# Tuning a nanobody against ribosomal protein bL21

The target was bL21, a protein of the bacterial large ribosomal subunit. The site combined hydrophobic strand residues (I4, L39, V42, V47, V49) with polar ones (Y2, K10, Q11, R13, T40) and nearby loops. All structures and binding outcomes here were computed, and none came from an experiment.

Target sequence: MYAIIKTGGKQYRVAEGDVITIEKLEAAAEESVTFDEVLTVVNDGDVKVGAPLVDGAKVTGKVLEHGKAKKILVFKYKAKSNYRRRQGHRQPFTKVRIESIQA

Starting nanobody: QVQLQESGGGLVQPGGSLRLSCAASGSISSFFGIGWYRQPPGKQREWVATILDDGKRGYADSVKGRFAISRDNAKNTVYLQMNDLKPEDTAVYYCNAISNEPTSWGQGTQVTVSS

Predicted starting complex, target first:
């Protein structure tokens, strides 16, 4: 059983017990969160898709931590003019463990 | 950004068949799925069928056994074969992707089943 959820403008395929790294949430570590935007629920051979949301579907998770990801610097030149503008960018993130999928 | 374009709609008698096409402007292999939706006159848009990246397919109860969804990755195209069409299937049909970078809704393609 898995679901596709939308959070932070992005979509994620999730199953119970999964740990996902998503756009930063405001909830504190150890808090429960509910993902109300459930786009798809797949249970064995049963596929339900919303238009846009699956009615009655609910995904809950637990915030594990917040942080900033290490990013790979993008280089495309031998010449080093404006090199400082390409220093590392660390994307804020939240790690969440998926606790339940209710369809 | 990948754009999706619907085609294949038309006027058909009850019991007839049509095949709709959803052509992508780029690769569809990274989508979680591509689905068909329809908006009947005066009603909200409703889900019709989806094919997922793992090949699983889902259908709304109202179309099960009559509609079949398929995908051609080489042509970046998803098809909806509609058989045994009924007046209640009359709608504007749209395709849309399930992906990390959602696609916009297109103009759709009109399907009219006249009694």
């Amino acid at each position: 059983m898995y679901a596709i959820i939308k959070t932070g403008g992005k979509q994620y395929r999730v199953a119970e017990g999964d740990v996902i790294t998503i756009e930063k949430l405001e909830a504190a570590a150890e808090e429960s969160v509910t993902f109300d935007e459930v786009l798809t629920v797949v249970n064995d051979g049963d596929v339900k898709v919303g238009a846009p949301l699956v009615d009655g579907a609910k995904v809950t998770g637990k915030v594990l931590e917040h942080g900033k990801a290490k990013k790979i610097l993008v280089f495309k030149y031998k010449a080093k003019s404006n090199y400082r503008r390409r220093q590392g960018h660390r994307q804020p993130f939240t790690k969440v463990r998926i606790e339940s999928i209710q369809a | 950004q990948v754009q999706l374009q619907e085609s294949g709609g038309g006027l058909v008698q009850p019991g007839g068949s049509l095949r709709l096409s959803c052509a992508a402007s780029g690769s569809i292999s990274s989508f979680f799925g591509i689905g068909w939706y329809r908006q009947p006159p005066g009603k909200q848009r409703e889900w019709v069928a989806t094919i997922l990246d793992d090949g699983k397919r889902g259908y709304a109860d109202s179309v099960k056994g009559r509609f079949a969804i398929s995908r051609d990755n080489a042509k970046n195209t998803v098809y909806l074969q509609m058989n045994d069409l009924k007046p209640e299937d009359t709608a504007v049909y749209y395709c849309n992707a399930i992906s990390n970078e959602p696609t916009s809704w297109g103009q759709g393609t009109q399907v009219t089943v006249s009694s």

Numbering is sequential along each chain, not by an antibody scheme. Each step changed the reference, meaning the best design so far.

## Step 1

With G to F at position 58, S to Y at 99 and P to Q at 102, predicted binding was far worse. No reliable pose emerged. Binder S99 had formed a backbone hydrogen bond with target Q11, and the larger side chains may have crowded the interface.

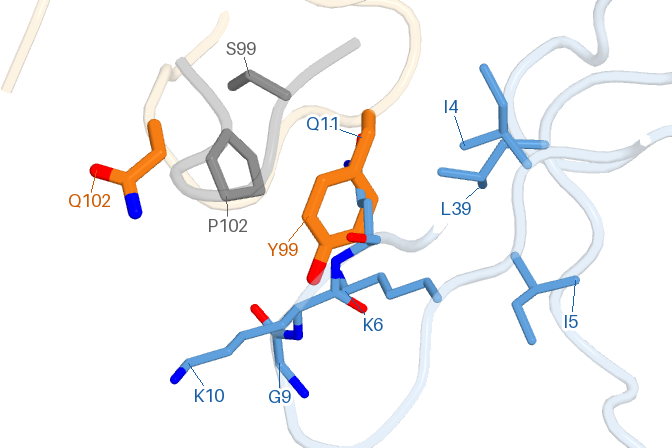
Binder S99Y and P102Q overlaid on the earlier pose near target G9, K10 and Q11, with old side chains gray, new ones orange and target residues blue. Dashes in these pictures mark polar contacts in a single prediction; the text counts only contacts that most of the models share.

## Step 2

Per the model, I to Y at position 98 with P to S at 102 greatly enhanced recognition, giving a new reference. In CDR3, Y98 kept the packing against target I4 and added a hydrogen bond to T40, plausibly through its hydroxyl. S102 only grazed target Q11. Binder Y37 and N100 gained hydrogen bonds to the backbones of target G50 and Q11, respectively.

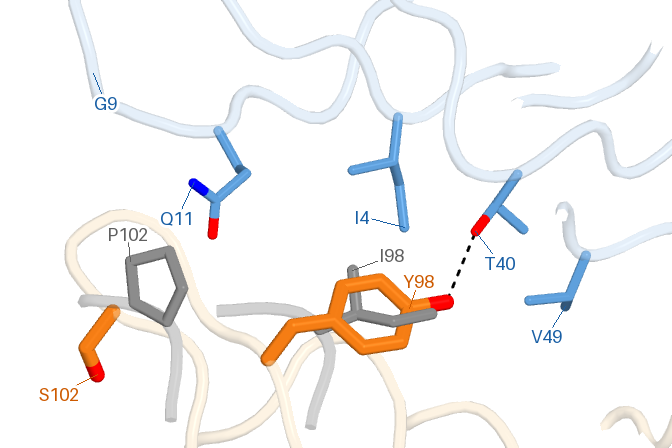
Binder I98Y and P102S near target I4, Q11 and T40.

## Step 3

Changing D to N at position 53, R to N at 57 and G to I at 58 strongly destabilized the modelled complex, leaving no dependable pose. These CDR2 changes removed the charge that paired with target R13 and added bulk beside target V47; either could have mattered.

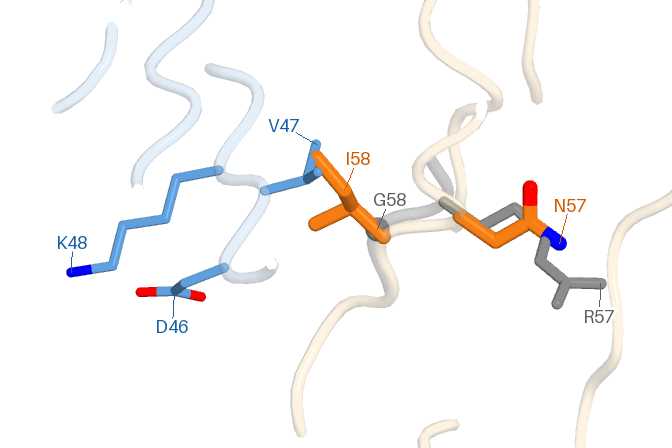
Binder G58I and R57N overlaid on the earlier pose near target D46, V47 and K48.

## Step 4

The variant with T to S at position 50 and R to I at 57 was predicted to bind far more loosely than the reference. Losing a methyl group left S50 only brushing target V49, while position 57 stayed marginal to target V47. Thinner hydrophobic packing may have contributed.

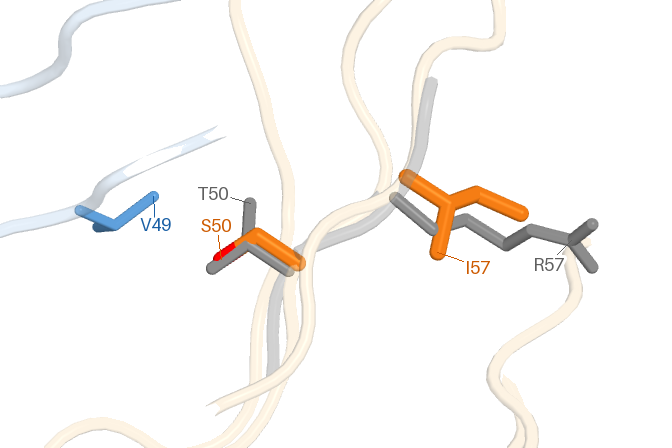
Binder T50S and R57I with target V49.

## Step 5

When G to L at position 33 and N to G at 100 were introduced, computed binding fell sharply and the pose became uncertain. In CDR1, G33 had made no stable contact, whereas N100 had hydrogen-bonded to the backbone of target Q11. Neither change could be singled out.

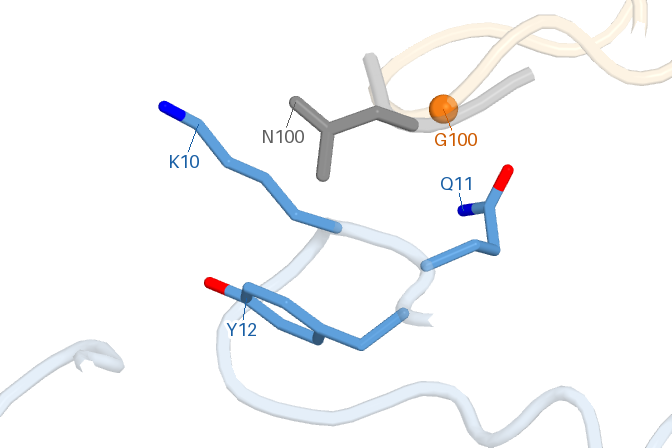
Binder N100G overlaid on the earlier pose near target K10, Q11 and Y12.

## Step 6

In the model, G to S at position 58 with S to T at 99 severely impaired recognition. S58 gained packing and a hydrogen bond with target V47, and T99 stayed marginal. However, binder D54 lost its bond to target Y2, and binder Y98 traded target I4 and T40 for L39. The local gain apparently came with costs elsewhere.

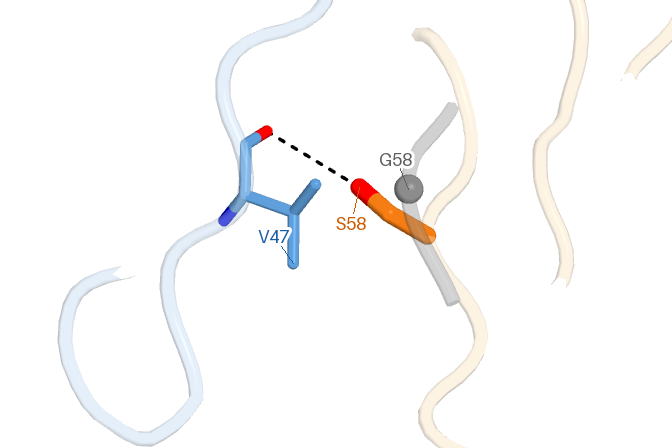
Binder G58S with target V47.

## Step 7

Changing Y to W at position 98, S to T at 99, N to R at 100 and T to I at 103 greatly destabilized the predicted complex. W98, larger and lacking a hydroxyl, left target I4 and T40 for V49. I103 packed against target Q11, but R100 kept only the backbone-to-backbone bond there. Binder F32 also lost target R13.

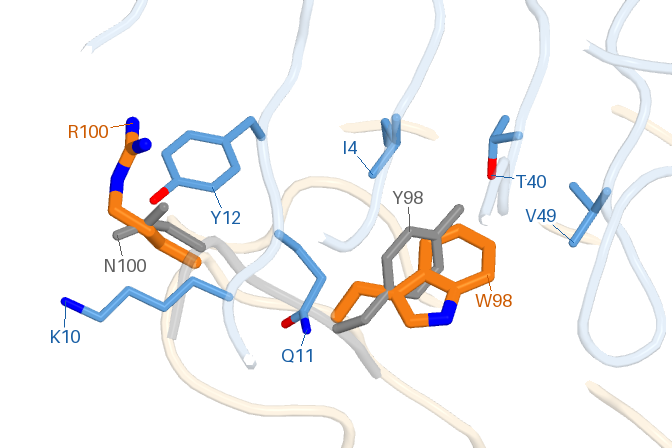
Binder Y98W and N100R near target I4, Q11, T40 and V49.

## Step 8

The design with L to Y at position 52 and S to T at 99 was expected to bind much more loosely. It had no trustworthy pose. Binder L52 had rested against target V47, where an aromatic ring may have been too large, although T99 had now appeared in three unfavorable variants.

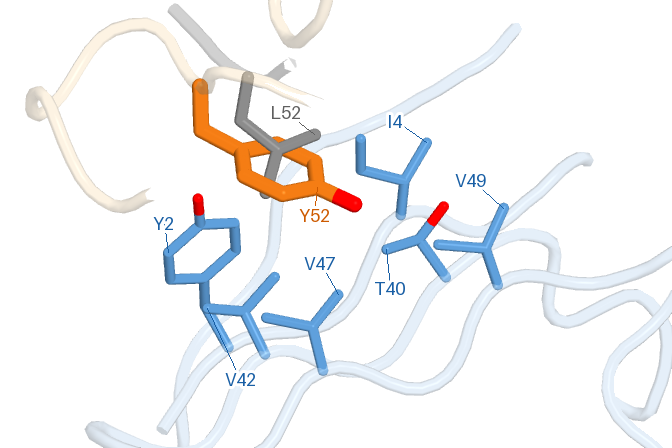
Binder L52Y near target V42, V47 and V49.

## Step 9

With L to N at position 52, D to P at 54, Y to F at 98 and S to T at 102, predicted binding dropped steeply. No pose was convincing. The changes put a polar group in place of the leucine against target V47 and removed the groups likely bonding to target Y2 and T40.

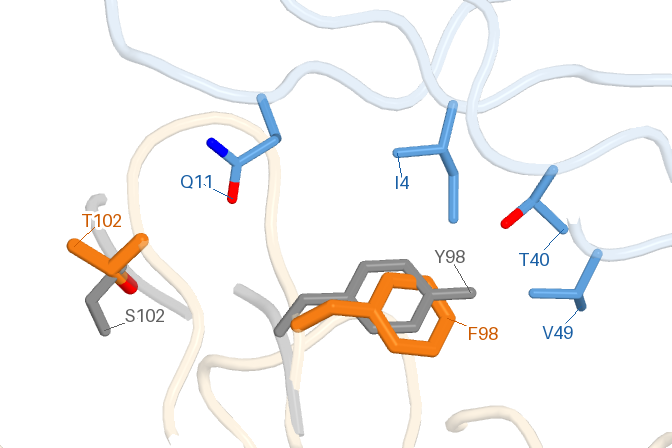
Binder Y98F and S102T overlaid on the earlier pose near target I4, Q11 and T40.

## Step 10

Per the model, S to G at position 99, E to R at 101 and T to L at 103 impaired recognition. G99 gained a backbone hydrogen bond to target Q11, but R101 and L103 made no lasting contact. Binder Y37 and N100 lost the bonds gained in step 2. Reversing the charge beside target K10 may have been repulsive.

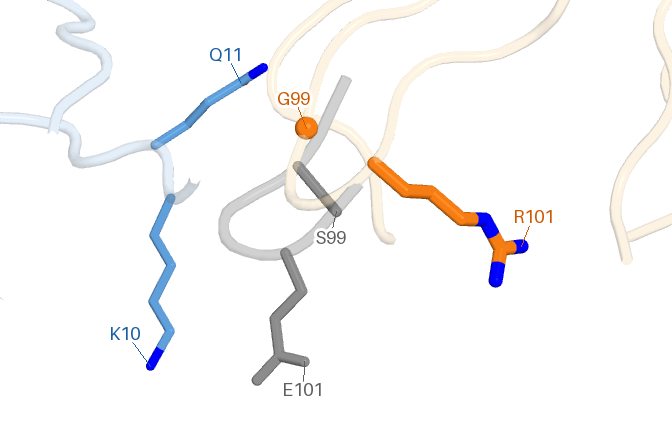
Binder S99G and E101R near target K10 and Q11.

## Step 11

Changing F to E at position 32, D to L at 53, Y to E at 98 and S to V at 102 heavily destabilized the computed complex, with no settled pose. Both replaced aromatics had packed against target I4, a hydrophobic residue probably ill suited to carboxylates. The acid that paired with target R13 was also removed.

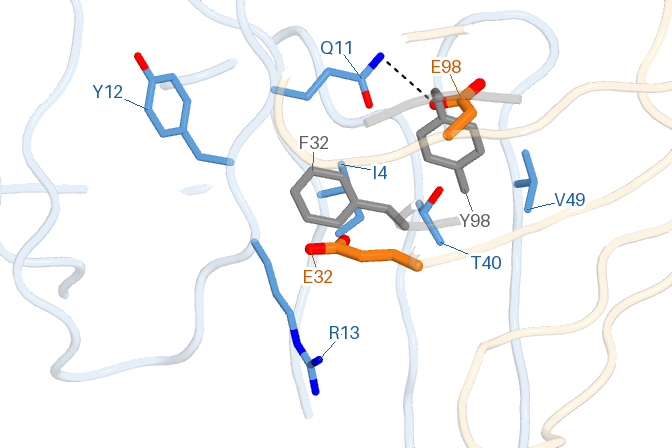
Binder F32E and Y98E near target I4, Q11, R13 and T40.

## Step 12

The variant with T to N at position 50 and T to D at 103 was predicted to be far looser than the reference. Its placement was unresolved. An amide may have suited target V49 poorly, while the contacts said little about position 103, which had only skimmed target Q11.

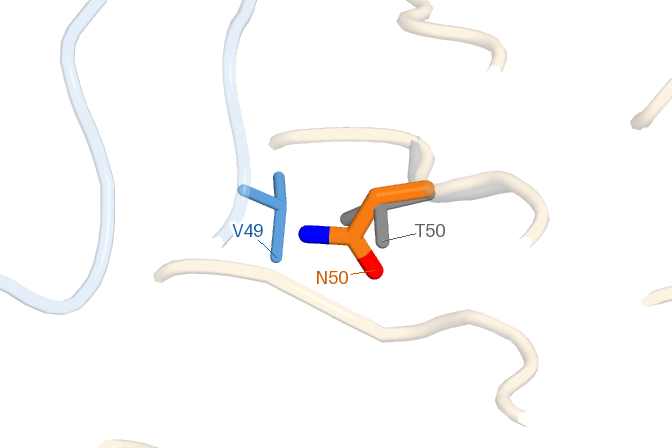
Binder T50N with target V49.

## Step 13

With F to L at position 32, D to Q at 53 and N to G at 100, predicted binding improved, and this became the reference. L32 kept target I4, Q11 and Y12 but released R13, and Q53 gave up the salt bridge to R13. G100 held target Q11 through backbone bonds, which need no side chain. Binder T103 gained a hydrogen bond to target Q11, and binder Y98 moved from target I4 and T40 to Q11 and L39. Closer engagement of Q11 may have outweighed the losses.

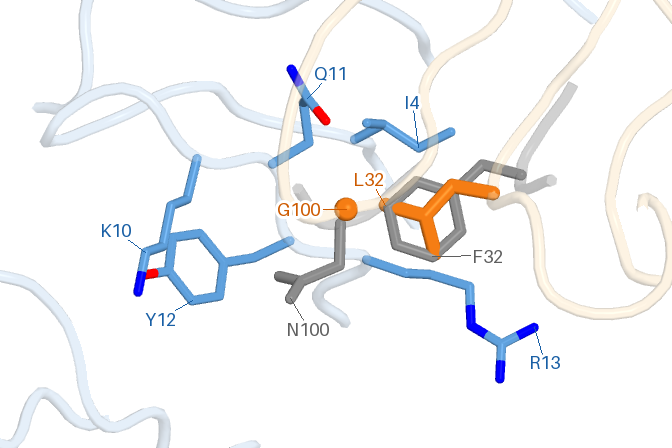
Binder F32L and N100G near target I4, Q11, Y12 and R13.

## Step 14

In the model, F to L at position 31, G to L at 33, T to S at 50 and R to I at 57 enhanced recognition, and all were carried forward. L33 packed against target I4, T40 and V49, where glycine had offered nothing. L31 stayed out of contact, and S50 and I57 were marginal. Binder L52 exchanged target T40 for V42, and binder E101 reached target K10.

L33, S50 and I57 had all appeared in unfavorable variants in steps 4 and 5, so context evidently mattered. L33 may have supplied the V49 packing that S50 gave up.

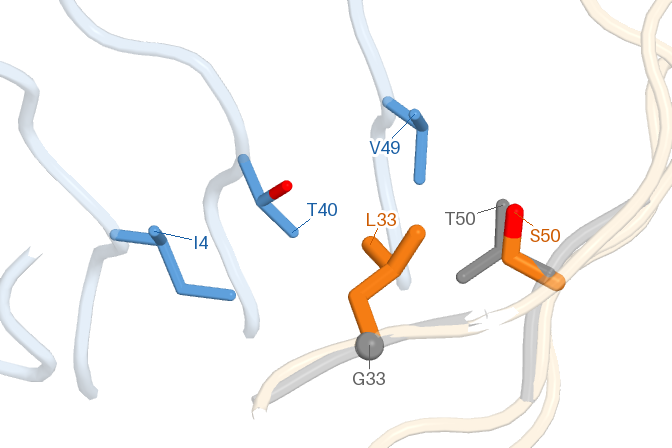
Binder G33L and T50S near target I4, T40 and V49.

## Step 15

Changing L to I at position 52 and Y to K at 98 strongly destabilized the modelled complex. I52 kept target V47 but swapped V42 for Y2, while K98 retained tyrosine's partners. Binder L33 lost target I4 and T40, and binder D54 stopped packing against target Y2. Altered branching or the new charge may have disturbed the hydrophobic cluster.

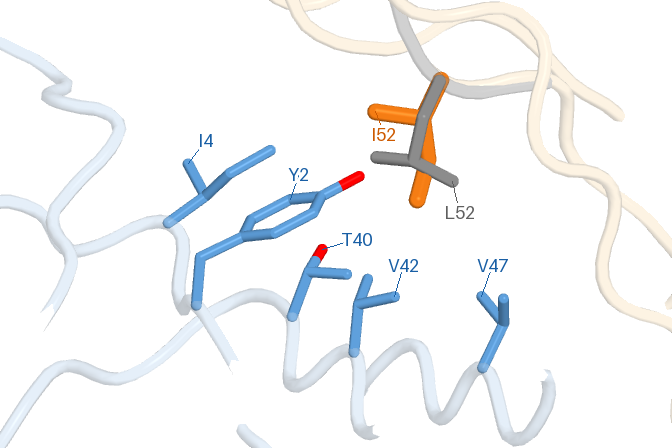
Binder L52I near target Y2, V42 and V47.

## Step 16

The design with I to T at position 34, K to I at 56, Y to V at 98 and G to E at 100 was expected to bind more loosely. T34 made no steady contact, and I56 kept target V42. The shorter V98 lost target L39, and E100 retained only one of the bonds to target Q11. Binder L33 lost its packing altogether, a plausible cause.

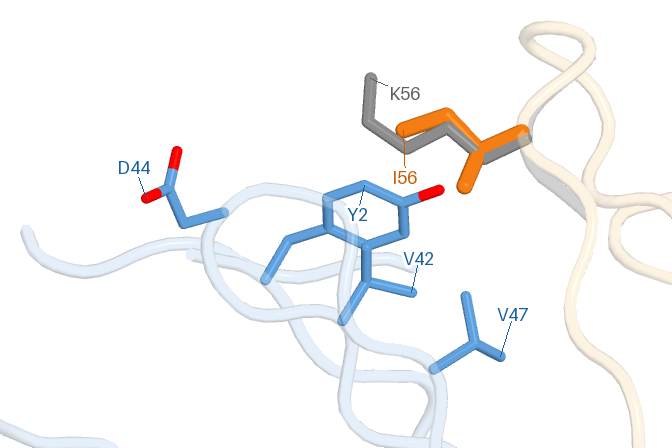
Binder K56I near target V42, D44 and V47.

## Step 17

With S to I at position 50, G to N at 58, S to A at 99 and G to Y at 100, computed binding was far worse. I50 remained marginal, N58 packed against target V47, and Y100 against target K10 and Y12. Yet positions 99 and 100 each lost a bond to target Q11. Binder L33 lost target V49, binder L52 lost V47, and binder Y37 shifted from A51 to V49. Added bulk seemingly displaced existing contacts.

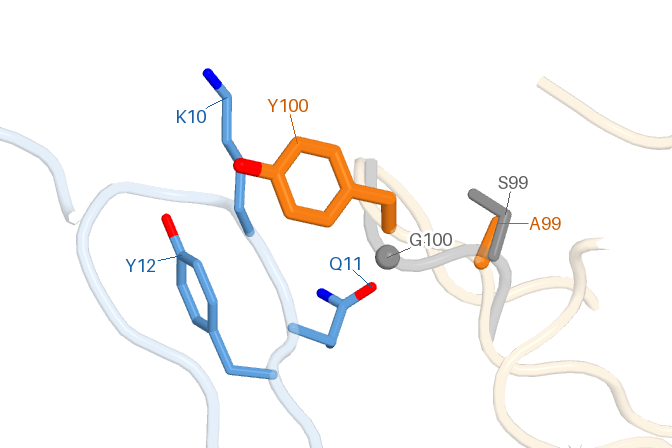
Binder G100Y and S99A near target K10, Q11 and Y12.

## The resulting design

The best design came from step 14 and included the changes from steps 2 and 13. It was predicted to bind far better than the start, with a confidently modelled interface.

Final nanobody: QVQLQESGGGLVQPGGSLRLSCAASGSISSLLLIGWYRQPPGKQREWVASILQDGKIGYADSVKGRFAISRDNAKNTVYLQMNDLKPEDTAVYYCNAYSGESTSWGQGTQVTVSS

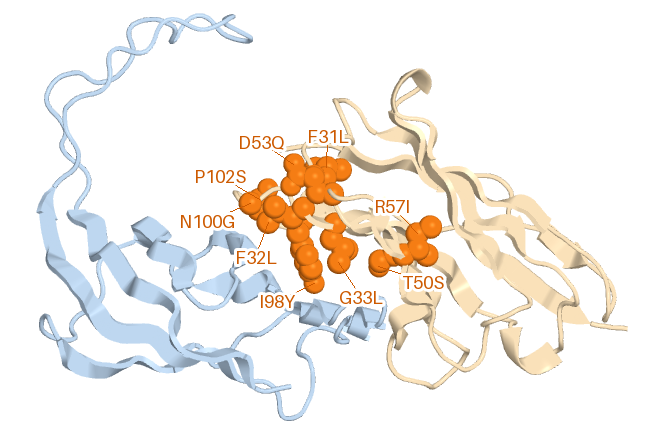
The whole final complex, with the target pale blue, the binder pale orange and side chains that differ from the start as orange spheres.

## What this target wants

The predictions favored hydrophobic cover for target I4, V42, V47 and V49, supplied by binder leucines at 32, 33 and 52, with help from framework W47 and from K56. Framework Y37 packed against target G50 and A51 and bonded to the G50 backbone.

They also favored a CDR3 gathered around target Q11: tyrosine at 98, which also reached target L39, and small residues (S99, G100, S102, T103) forming hydrogen bonds. Acidic side chains suited the basic edges, with binder E101 pairing with target K10, and binder D54 with target R13 and Y2. The salt bridge from position 53 was dispensable.

The predictions argued against replacing binder L52, G58, Y98 or S99, and against new charges beside the hydrophobic patch. Because every step combined changes, these remain inferences about combinations. New contacts were a poor guide when established ones were lost elsewhere.